Substitutions in a nanobody against a bacterial FeoA-like protein

The starting design is a 115-residue nanobody (VHH) for which the model finds no dependable position on its target, a bacterial ferrous iron transporter FeoA-like domain-containing protein. All structures and outcomes here come from a structural model, so they are plausible predictions that no experiment has checked.

Target sequence, possibly one domain of the protein: MLFWPVCVGSSHFRIFNKKEFMIPFATQKLMSLWNLKEKEIAIICGLSENIPDRYRRRLRELGFHVDEKVLCVKRTFAGGPRLYRIGNCVYSLERDIADAIEVRKEIL

Starting nanobody: EVQLVESGGGLVQTGDSLRLSCAASGSSIRFKIMAWFRQAPGKQRELVARVNADGDAKYADFAKVRFTISRDTAKQTVYLQMSSLRPEDTAVYYCAVKKFSTTYWGQGTQVTVSS

In silico complex, binder last:
């Protein structure tokens, strides 16, 4: 049975998936949500351990859960907040917050 | 993805002070753990100090009294204030950031302390 890749995030890391004996076949690029290019889709891996609890709780309420799809809808000029879609909702996230969310992209 | 550039190193004498700076780009340091490491010739790289997002710092025993790590998130910069320098502090000093499970390193800045 193939083992599904496990995302790694400081506060949401699930260490129980040991890569040494469970080798994933999928090729994936780990990156921060902030670095997701406009119109690209990625899968949420987790939130930084150091993000304050109020931000973590709010993000979870908005749907930023592990394995959820996120689309970068628009990147603003000069590093301002960027728009991301989870499900049918679009959210504006500032750099500090989006950079604290780890995502993965499938490399085909 | 993250780029770190250290500066402020140089040749100083025993007892002098230096402030090292580390400029970060390509990623925000606001919610990240930042650290200084050093590597003396022929030795392994060792942790000097680390600071979390809240400003809480921890130090190696040799640095606890003489060194101070700090951060300025608005300038995307981390500092290491070193005082009462000794020849055994001679090393290349590296800035590091932990982003998720990955550590990113700067190129290092040489600090040389002469007698």
């Amino acid at each position: 049975m193939l083992f599904w890749p496990v995302c790694v995030g400081s506060s949401h890391f699930r260490i129980f998936n040991k890569k040494e004996f469970m080798i994933p076949f999928a090729t994936q690029k780990l990156m921060s949500l902030w670095n997701l290019k406009e119109k690209e889709i990625a899968i949420i891996c987790g939130l930084s351990e150091n993000i304050p609890d109020r931000y973590r709780r709010r993000l979870r309420e908005l749907g930023f859960h592990v394995d959820e799809k996120v689309l970068c809808v628009k990147r603003t000029f000069a590093g301002g907040p960027r728009l991301y879609r989870i499900g049918n909702c679009v959210y504006s996230l500032e750099r500090d917050i989006a950079d604290a969310i780890e995502v993965r992209k499938e490399i085909l | 993805e993250v780029q770190l550039v250290e500066s402020g190193g140089g040749l100083v004498q025993t007892g002098d002070s230096l402030r090292l700076s580390c400029a970060a780009s390509g990623s925000s340091i606001r919610f990240k753990i930042m650290a200084w490491f050093r590597q003396a010739p022929g030795k392994q790289r060792e942790l000097v100090a680390r600071v979390n997002a809240d400003g809480d710092a921890k130090y190696a025993d040799f640095a606890k009294v003489r060194f101070t790590i700090s951060r300025d998130t608005a300038k995307q910069t981390v500092y290491l204030q070193m005082s009462s320098l000794r020849p055994e502090d001679t090393a290349v000093y590296y800035c590091a950031v932990k982003k998720f499970s990955t550590t990113y390193w700067g190129q290092g800045t040489q600090v040389t302390v002469s007698s």

Numbering runs sequentially along each chain, without an antibody scheme. Every substitution is in the binder, and each mutant is made from and compared with the reference, meaning the best design so far.

1. F100Q replaces an aromatic ring in CDR3 with a polar amide. With the pose unsettled, binder F100 has no contacts to rely on. The predicted effect is negative, and the starting design remains the reference. The mutant has no clear pose either, so the structure offers no explanation.

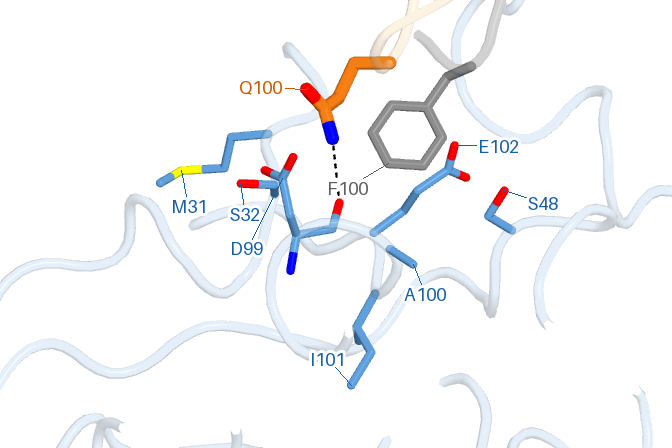
F100Q, with the old side chain in gray, the new one in orange, and target residues including S32, S48 and E102 in blue. Only one of the repeated predictions is pictured each time, with dashes for its possible hydrogen bonds; a bond that most other predictions lack is treated as absent in the text.

2. R30S trades a long, positive CDR1 side chain, whose partners are uncertain, for a small hydroxyl. This mutant is predicted to bind more weakly and is dropped. Its placement stays unresolved, leaving open whether charge or reach matters.

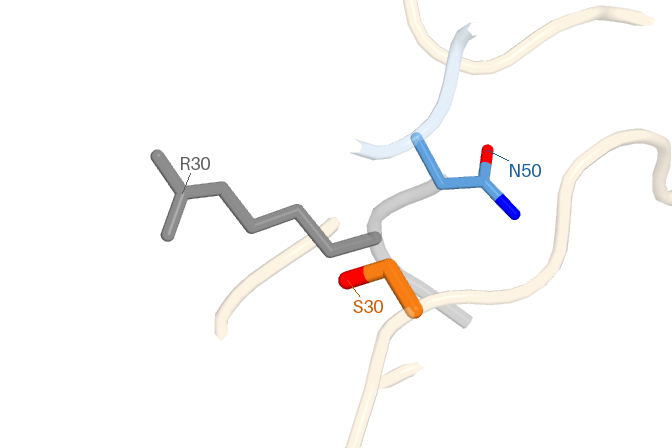
R30S near target N50, with the old binder laid onto the new pose.

3. F100Y keeps the CDR3 ring, still without assigned contacts, and adds a hydroxyl. Predicted affinity is lower, so phenylalanine stays. No trustworthy pose emerges, but aromatic character alone seems insufficient.

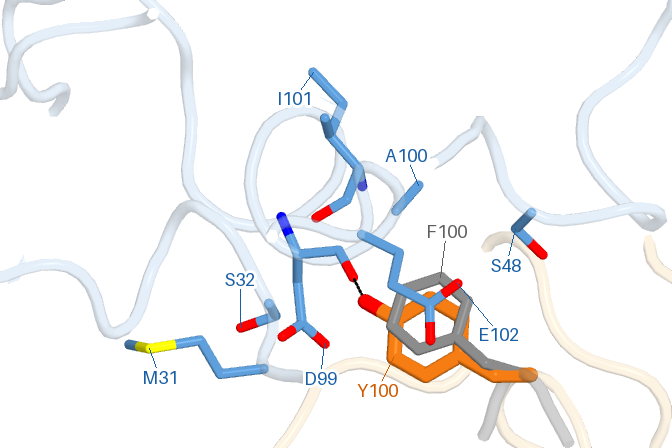
F100Y with target S32, S48, A100, I101 and E102.

4. N52S shortens a polar CDR2 residue that has no established partner. Predicted affinity is essentially unchanged, and the substitution is not kept. The binder's position is still in doubt, so this says little about the residue's role.

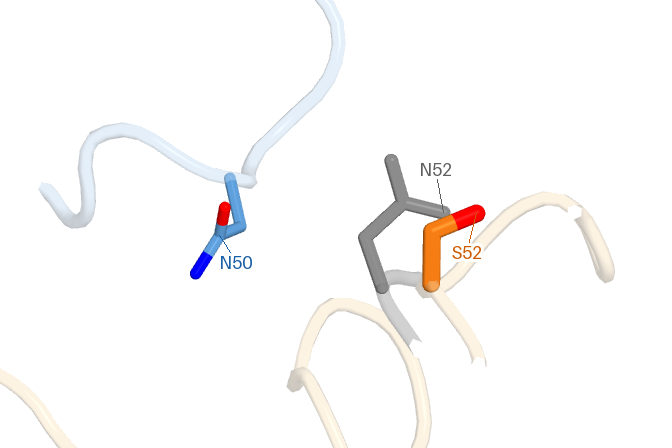
N52S with target N50.

5. F100K puts a flexible, positive side chain in place of the CDR3 ring, whose surroundings remain undefined. The predicted effect is negative and the reference stands. There are no reliable new contacts to interpret.

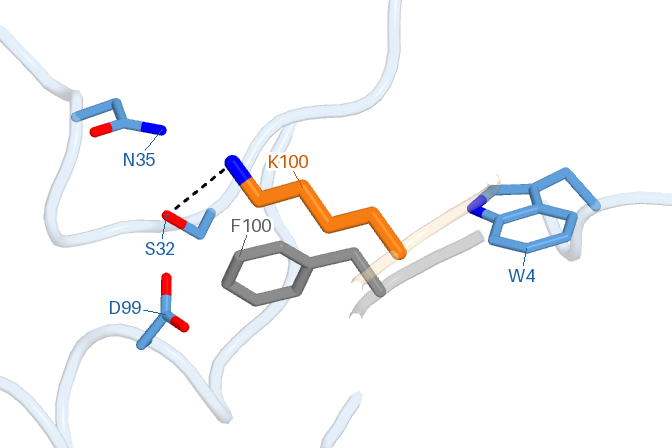
F100K with target W4, S32, N35 and D99, the old binder overlaid on the new pose.

6. F100T exchanges the same unplaced ring for a small, branched, polar residue. The mutant is predicted to bind more weakly and is set aside. It too lacks a settled pose, although the replacements so far suggest a preference for a nonpolar side chain here.

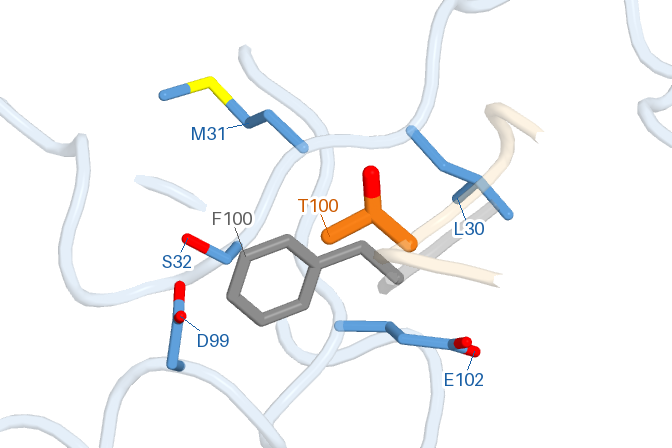
F100T with target M31, S32, D99 and E102, the old binder superimposed on the new pose.

7. K99T removes the neighboring positive charge in CDR3, where no partner can yet be identified. Predicted affinity is lower, so lysine is retained. The pose is too uncertain to show why.

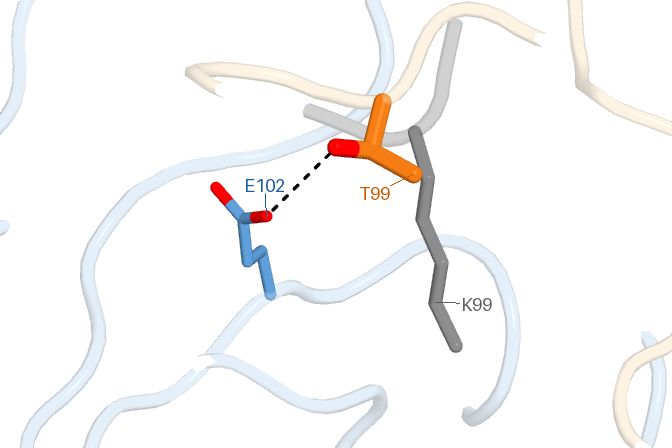
K99T and target E102, with the old binder laid onto the new pose.

8. S27T adds a methyl group to a CDR1 serine with no dependable contacts. The predicted effect is positive, and this mutant becomes the reference. The nanobody now takes a defined position, where its T27 makes a backbone hydrogen bond to target R95 and a hydrogen bond to target D99, both in a helix. Threonine keeps the hydroxyl while restricting local flexibility, which may help CDR1 settle against that helix.

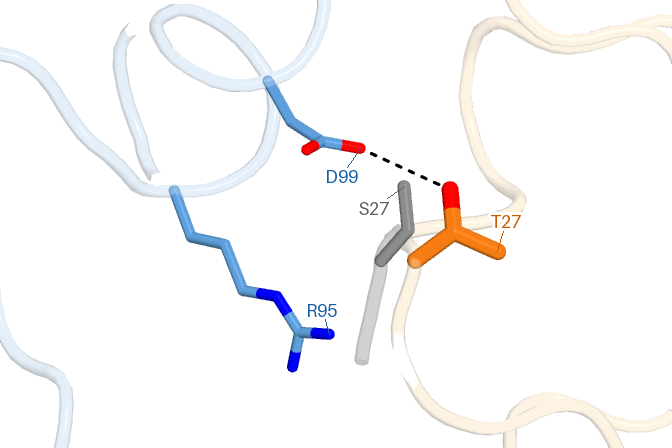
S27T with target R95 and D99.

9. K32F places an aromatic ring in CDR1, where binder K32 forms a salt bridge with target D99. Predicted affinity is much higher, and K32F joins S27T in the reference. The new ring rests against target S48 and D99. Nearby, binder S28 switches its hydrogen bond from target D96 to D99, binder R30 gains one to target Y55, and binder F31 gains a backbone hydrogen bond to target S48. The likely reason is a better fit of the whole loop, with packing and hydrogen bonds outweighing the lost salt bridge.

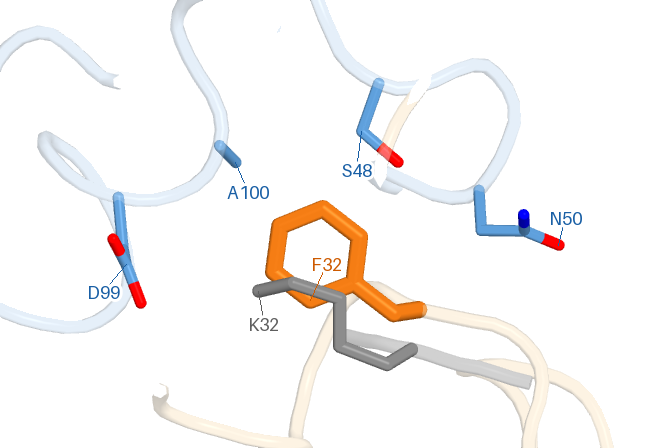
K32F among target S48, N50, D99 and A100.

10. F32R replaces the ring lying against target S48 and D99 with a positive side chain. The mutant is predicted to bind far more weakly, so the reference keeps F32. The arginine forms a salt bridge with target D99 and a hydrogen bond to its backbone, while binder S28 shifts back from target D99 to D96. Both lysine and arginine thus engage target D99, and both do much worse than phenylalanine. A positive residue here may compete with binder S28 for that aspartate, and it also costs more to strip of water.

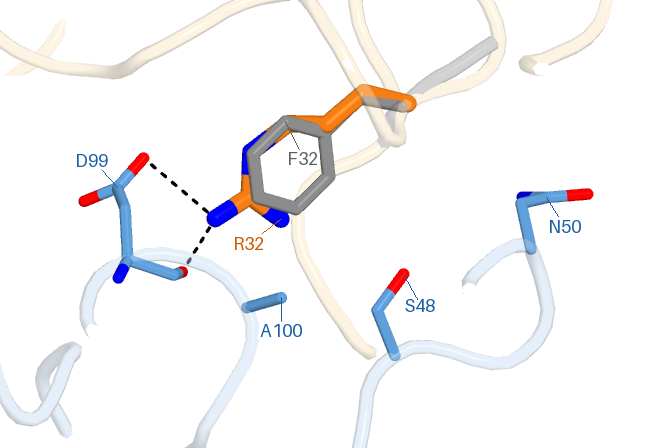
F32R among target S48, N50, D99 and A100.

11. D54Y puts a large aromatic residue in CDR2, where binder D54 only grazes target P52. The predicted effect is neutral, and the reference is unchanged. The tyrosine lies against target P52 and hydrogen bonds to the backbone of target D53. These added contacts bring no clear benefit, perhaps because they sit at the rim of the interface, where water competes readily.

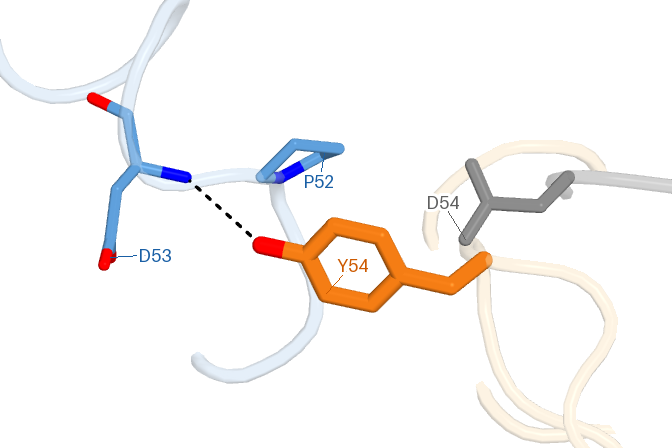
D54Y beside target P52 and D53.

12. F31P introduces proline into CDR1. Binder F31 makes a backbone hydrogen bond to target S48 and nestles among target I51, P52, Y55, D96, I97 and A100. The predicted effect is strongly negative, and the mutant is discarded. The model can no longer place the nanobody reliably. Proline probably cannot fill this largely hydrophobic pocket, and it also constrains the backbone and removes its NH donor. This substitution cannot separate those effects.

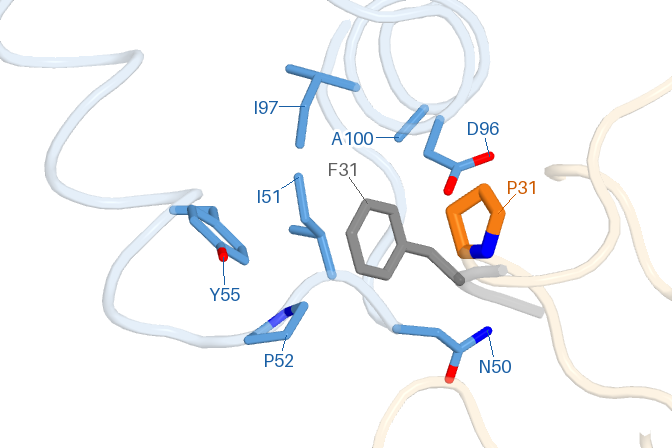
F31P with target I51, P52, Y55, D96, I97 and A100.

13. F100L swaps the CDR3 ring for a smaller hydrophobic side chain. In the current reference, binder F100 lies across target S32, S48, A100, I101 and E102. Predicted affinity is far lower, so phenylalanine stays. Leucine touches the same residues, and binder S101 even gains a hydrogen bond to target E102, so the contacts alone do not explain the loss. A flat, nonpolar ring may cover this surface best, which would also fit the glutamine, tyrosine, lysine and threonine results, though those come from uncertain poses.

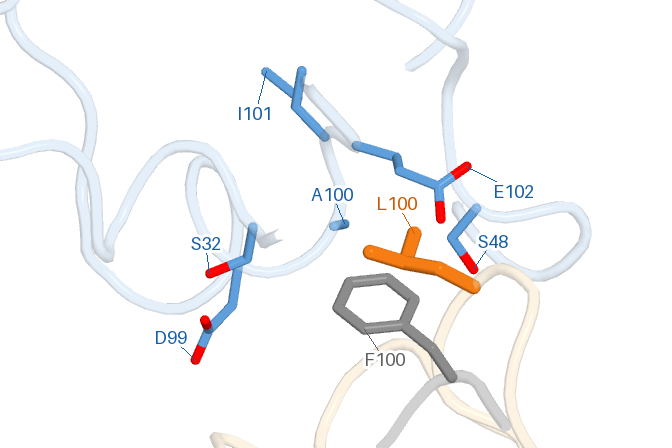
F100L with target S32, S48, A100, I101 and E102.

14. D54F replaces the CDR2 aspartate that brushes target P52 with a ring lacking a hydroxyl. Predicted binding stays about the same, and aspartate is retained. The phenylalanine contacts target N50 and P52. Together with D54Y, this suggests a tolerant position where extra aromatic surface adds little.

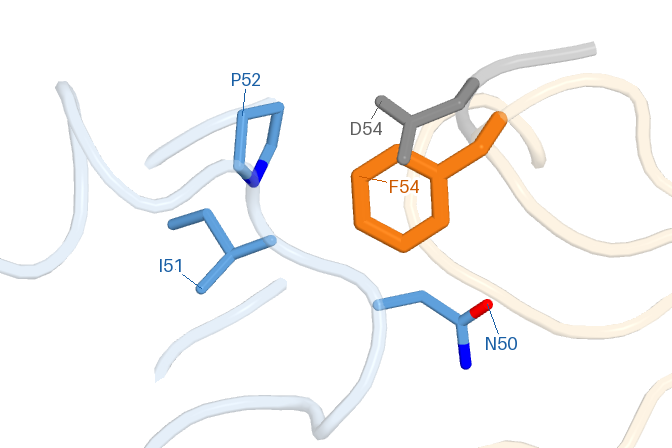
D54F beside target N50, I51 and P52.

15. K99L substitutes a neutral, hydrophobic residue for the CDR3 lysine that forms a salt bridge with target D99. This mutant is predicted to bind more weakly and is not carried forward. Leucine makes no lasting contact with the target, and the hydrogen bond from binder S28 moves from target D99 to D96. Unlike K32F, this change gives up a salt bridge without any packing in return, which probably accounts for the loss and agrees with K99T.

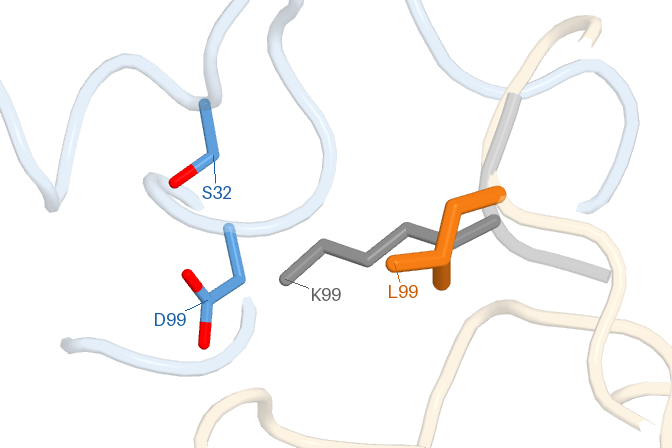
K99L with target S32 and D99.

16. S28T adds a methyl group to a CDR1 serine that sits against target D96 and D99 and hydrogen bonds to the latter through both backbone and side chain. The mutant is predicted to bind more tightly and becomes the reference. Threonine preserves those interactions and also touches target R95. The gain plausibly comes from extra packing along the helix with the hydroxyl left available, perhaps helped by a stiffer loop.

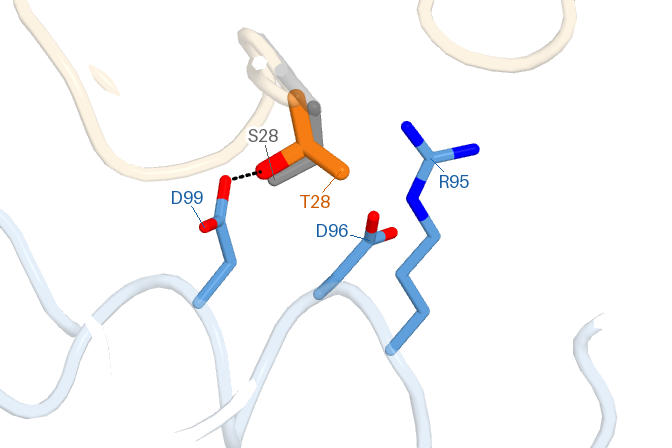
S28T with target R95, D96 and D99.

The best design overall carries S27T, S28T and K32F, all in CDR1. Its predicted affinity is much higher than that of the starting design, and its interface is modelled with confidence.

Final nanobody: EVQLVESGGGLVQTGDSLRLSCAASGTTIRFFIMAWFRQAPGKQRELVARVNADGDAKYADFAKVRFTISRDTAKQTVYLQMSSLRPEDTAVYYCAVKKFSTTYWGQGTQVTVSS

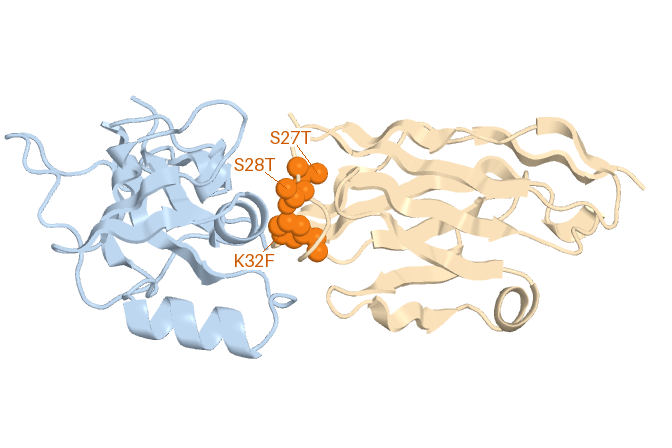
The whole final complex, with the target in pale blue, the binder in pale orange, and the side chains from S27T, S28T and K32F as orange spheres.

For this target, the predictions favor an interface carried by CDR1 and supported by CDR3, with phenylalanine at three binder positions. F31 fills the pocket lined by target I51, P52, Y55, I97 and A100. Binder F32 covers target S48, D99 and A100, and binder F100 spans target S32, S48 and A100 to E102.

Around these rings, the favored polar contacts center on target D99, which takes hydrogen bonds from binder T27 and T28 and a salt bridge from binder K99. Binder R30 forms salt bridges with target E94 and D96 and hydrogen bonds to target Y55, despite lying near the like charge of target R54.

On the binder, the predictions argue against a positive residue at 32, proline at 31, losing R30 or K99, and every replacement tried for F100, even leucine and tyrosine. Aromatic residues at 54 are tolerated but offer no clear predicted gain.